User: An aspartate stands among hydrophobic side chains on a helix of my target, the addiction module toxin RelE from Thermoactinomycetaceae. How does my nanobody meet that surface?

Target: MIEKYHPQFRDDLLFIASRLGRKRFQEFLIQLDRAIVQVIRNPYKAARLKYPPLTGFRKKKFFSVARPRKRQRPDLRLIYRYIPEKKTIYFAAVGFRIAQKPRNPHDVYQRAKKRDLSEGIENNSSSN

Starting nanobody: EVQLVESGGGLVKPGGSLRLSCAASGFFFDFTVFAWFRQAPGKEREFVSAISRGGSTYYADSVKGRFTISRDNAKNSLYLQMNSLRAEDTAVYYCAASFLPLGPSNEGRYLVWGQGTLVTVSS

Reply: That is the target's Asp33, numbering each chain sequentially rather than by an antibody scheme. The binder's CDR3 loop covers it and the nearby Leu29, Leu32 and Ile36, while CDR1 meets the target's Leu14, Ala17 and Arg22. All structures here are modelled, and the effects on binding are computed from them, not measured.

User: In the first round, binder Gly108 in CDR3 only grazes the target's Glu3 and Tyr5. Is predicted binding weaker or stronger with G108Y?

Reply: Neither. Tyrosine brushes the same residues and the target's Lys4, apparently adding bulk without a firm contact.

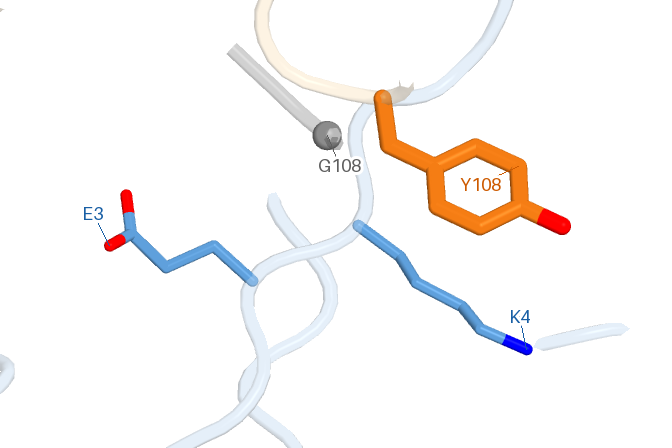
G108Y near Glu3 and Lys4, with the old side chain in gray, the new one in orange and target residues in blue. Throughout, dashed lines are the polar contacts of just the one model drawn; the discussion ignores those that don't recur across predictions.

User: Binder Asn106 in CDR3 hydrogen-bonds to the target's Glu3. True or false: N106A is expected to favor binding.

Reply: False; predicted binding is unaffected. Alanine loses the bond, while binder Val2 and Phe99 gain contact with the target's Leu14. Either the bond matters little or those contacts compensate.

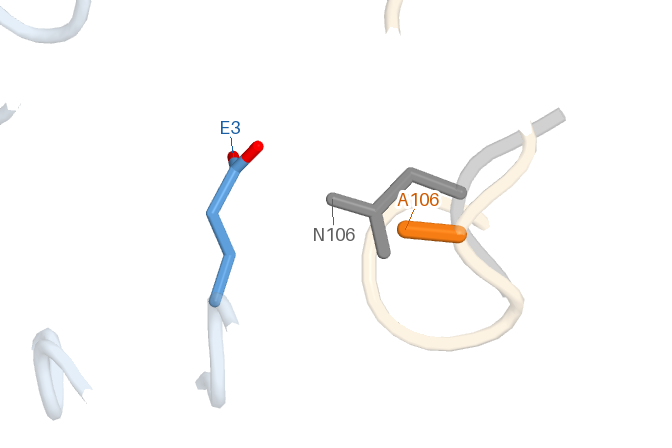
N106A beside the target's Glu3.

User: Binder Phe28 in CDR1 rests against the target's Leu14 and Ala17. Does F28Y impair binding?

Reply: No, predicted binding is left intact. Tyrosine lies against the target's Ala17, Arg22 and Phe25, which looks like an even trade of contacts.

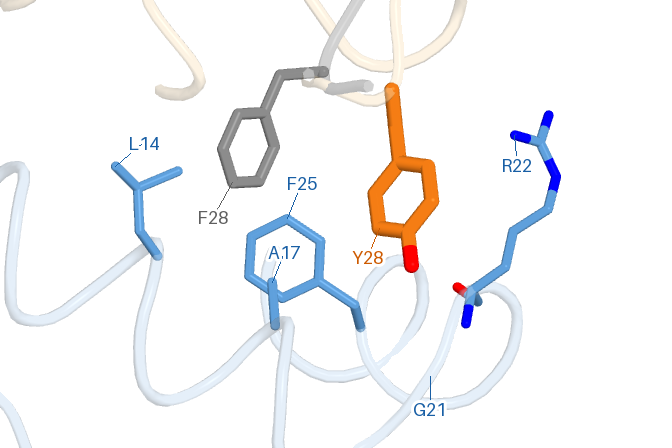
F28Y among the target's Leu14, Ala17, Gly21, Arg22 and Phe25.

User: Binder Pro101 in CDR3 touches the target's Asp33. How would you characterise the impact of P101L on the bound state?

Reply: Its modelled stability is essentially unaltered. Leucine meets the target's Ile30 instead, a hydrophobic pairing that seems worth no more than the proline's contact.

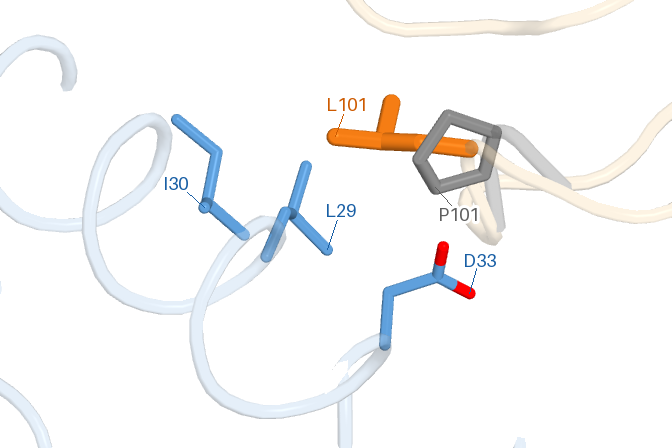
P101L with the target's Leu29, Ile30 and Asp33.

User: Binder Asp30 in CDR1 forms a salt bridge with the target's Arg22. Up, down or flat: where does D30T take binding?

Reply: Flat, by prediction. Threonine keeps no lasting target contact, so the bridge may contribute little, as often happens when water competes for both charges.

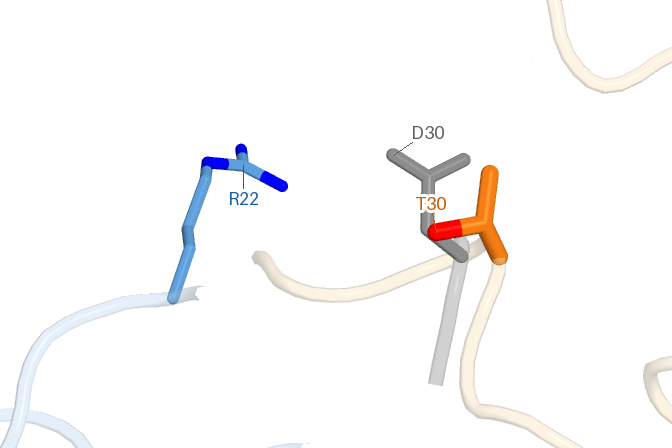
D30T beside the target's Arg22.

User: Binder Phe31 in CDR1 has no consistent contact with the target. So if I introduce F31Y, does binding go down?

Reply: No, it is predicted to hold steady. Tyrosine touches the target's Arg22, Phe25 and Gln26 and hydrogen-bonds to the Arg22 backbone. These contacts don't explain the lack of gain. The starting sequence remains the best design so far.

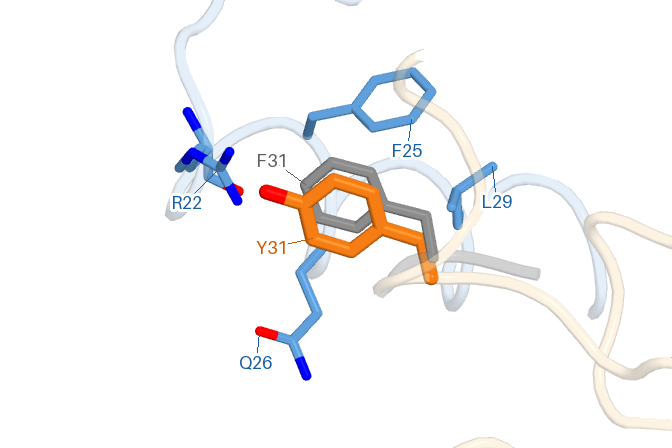
F31Y with the target's Arg22, Phe25, Gln26 and Leu29.

User: Binder Phe34 in CDR1 also lacks a lasting target contact. Weaker or stronger with F34L?

Reply: Stronger in the prediction, so F34L is carried forward. Leucine doesn't engage the target either, but binder Phe28 gains contact with the target's Arg22. The smaller side chain may let CDR1 settle differently.

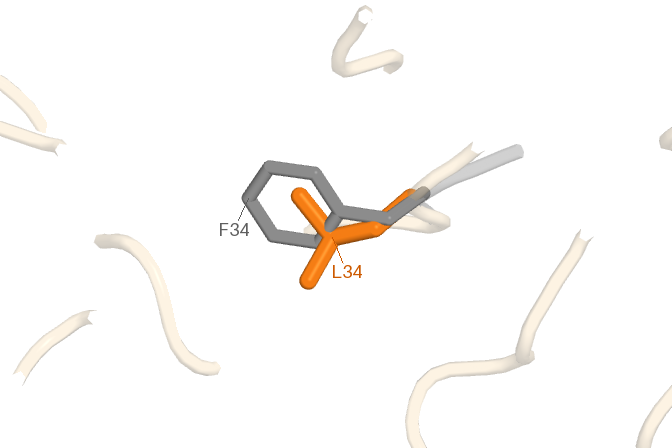
F34L, with no target residue close enough to draw.

User: With F34L in place, binder Phe31 lies against the target's Arg22, Phe25 and Gln26. True or false: relative to the best design so far, F31L would favor binding.

Reply: True, as modelled, and the mutation is kept. Leucine contacts the target's Gln26 and Leu29. A compact aliphatic group may fit this helix better than a ring, though the tyrosine comparison comes from a design without F34L.

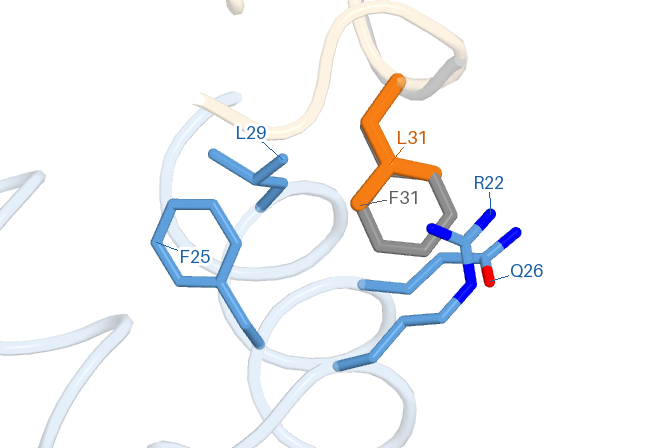
F31L with the target's Arg22, Phe25, Gln26 and Leu29.

User: In the F31L/F34L binder, Pro101 still touches the target's Asp33. Does P101L impair binding here?

Reply: No, computed binding is about the same, and proline stays. This time leucine touches Asp33 too, apparently offering nothing extra.

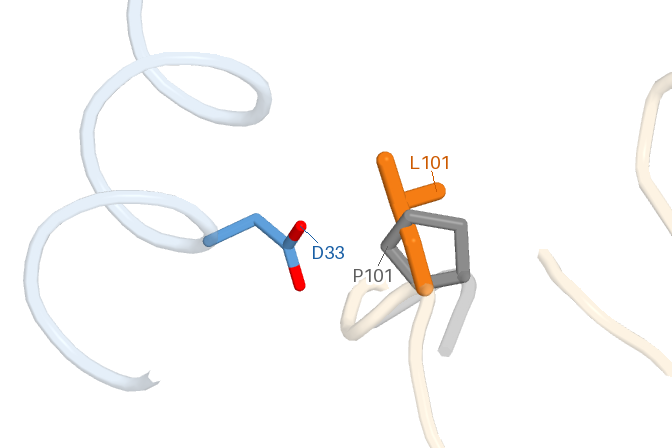
P101L beside the target's Asp33.

User: Binder Gly26 in CDR1 just skims the target's Leu14. What does G26K do to the bound state?

Reply: It is predicted to be destabilised, so glycine stays. Lysine finds no steady partner on the target. The contacts explain little, but the loop may need a backbone shape that glycine adopts more easily.

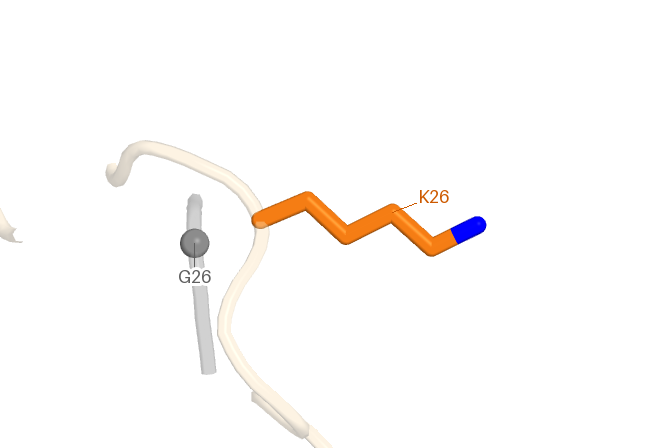
G26K, with no target residue near enough to show.

User: Binder Gly108 now only brushes the target's Tyr5. Up, down or flat for binding with G108N?

Reply: Up, by prediction, making F31L/F34L/G108N the best design so far. Asparagine hydrogen-bonds to the backbone of the target's Glu3, in a strand. Its short amide probably suits that backbone, whereas tyrosine at this position makes no such bond.

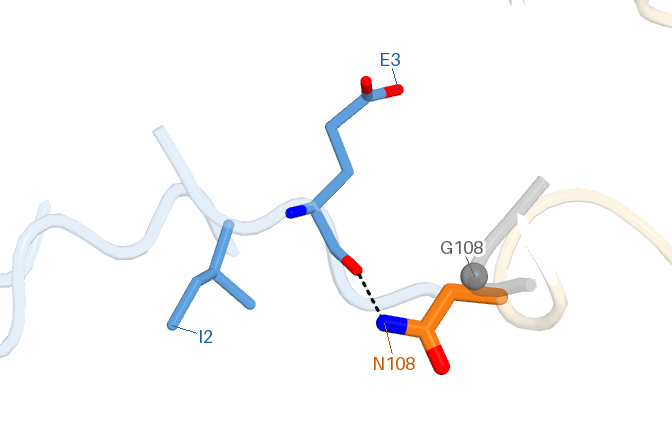
G108N with the target's Ile2 and Glu3.

User: Binder Phe28 now sits against the target's Ala17, Gly21, Arg22 and Phe25. If I introduce F28Y in this round, does binding drop?

Reply: No, it is expected to hold steady, and phenylalanine stays. Tyrosine keeps those contacts except Gly21, suggesting that the shared ring does the work.

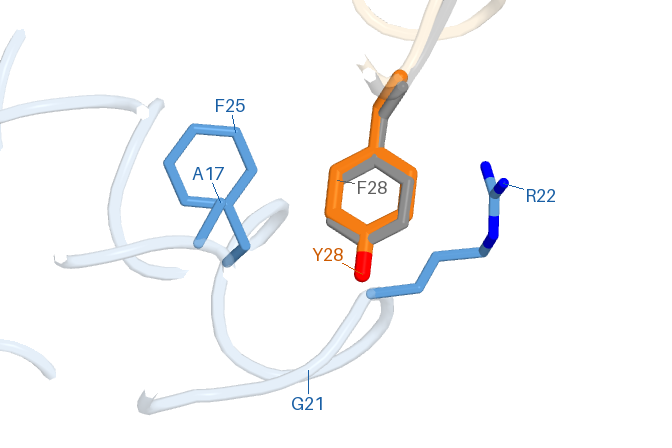
F28Y with the target's Ala17, Gly21, Arg22 and Phe25.

User: Binder Phe99 in CDR3 nestles against the target's Leu13, Phe25 and Leu29. Weaker or stronger with F99W?

Reply: Neither, as computed, so it isn't kept. Tryptophan also reaches the target's Arg10 and Leu14, and binder Leu31 picks up the target's Phe25. Phenylalanine may already cover the useful part of this hydrophobic patch.

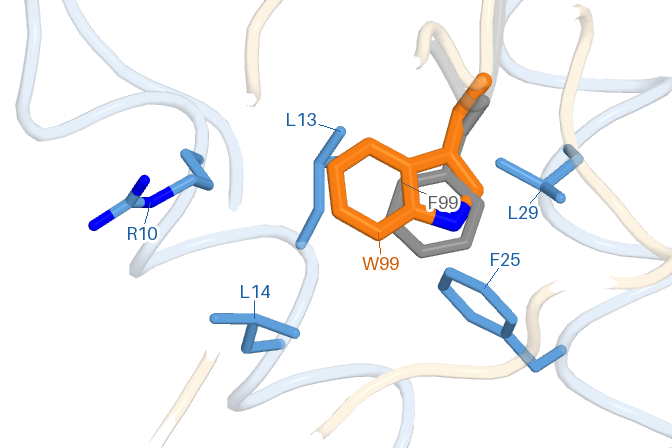
F99W among the target's Arg10, Leu13, Leu14, Phe25 and Leu29.

User: Binder Leu102 in CDR3 leans on the target's Asp33. True or false: L102R would favor binding.

Reply: True, according to the prediction, and it joins the best design so far. Arginine keeps that contact, adds a salt bridge to Asp33 and reaches the target's Val37. Binder Leu31 also gains contact with the target's Phe25. A positive tip probably suits the carboxylate better than leucine does, while the long stem still provides packing.

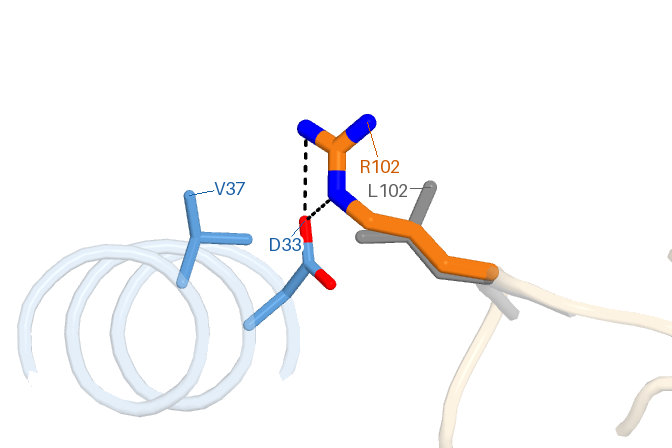
L102R with the target's Asp33 and Val37.

User: With L102R added, binder Phe28 still contacts the target's Ala17, Gly21, Arg22 and Phe25. Does F28Y impair binding now?

Reply: No, modelled binding is about unchanged, and phenylalanine stays. Tyrosine keeps these contacts and hydrogen-bonds to the Arg22 backbone, which may only repay the cost of taking its hydroxyl out of water.

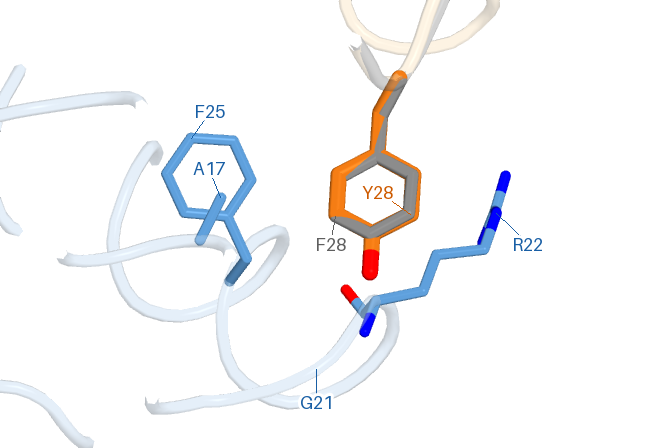
F28Y beside the target's Ala17, Gly21, Arg22 and Phe25.

User: Which design is best overall?

Reply: F31L/F34L/L102R/G108N. It is predicted to bind far better than the start, and its interface is modelled with confidence.

Final nanobody: EVQLVESGGGLVKPGGSLRLSCAASGFFFDLTVLAWFRQAPGKEREFVSAISRGGSTYYADSVKGRFTISRDNAKNSLYLQMNSLRAEDTAVYYCAASFLPRGPSNENRYLVWGQGTLVTVSS

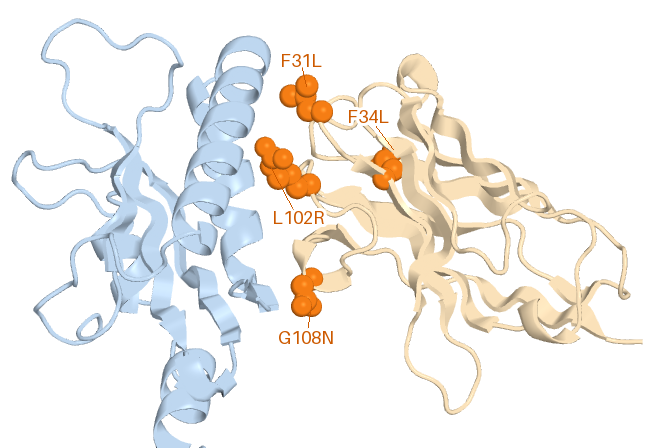
The whole final complex, with the target in pale blue, the binder in pale orange and side chains that differ from the start as orange spheres.

User: What does this target want from a binder?

Reply: The predictions favor a hydrophobic centre with well-placed polar partners around it. Binder positions 28 and 99 hold aromatic rings against the target's helices around Phe25, and phenylalanine suffices at both. Binder Leu100 and Leu111 cover the area around the target's Tyr5, and binder Arg109 pairs with its Glu3, though no round tests these positions.

In CDR1, leucine is favored at 31, against the target's Phe25 and Gln26, and at 34, where it seems to act indirectly. In CDR3, the predictions favor arginine at 102 for the target's Asp33 and asparagine at 108 for the backbone of its Glu3.

They disfavor replacing binder Gly26 with lysine. They also give no reason to enlarge rings just to add contacts: tyrosine at 28 or 31 and tryptophan at 99 all leave predicted binding about where it is.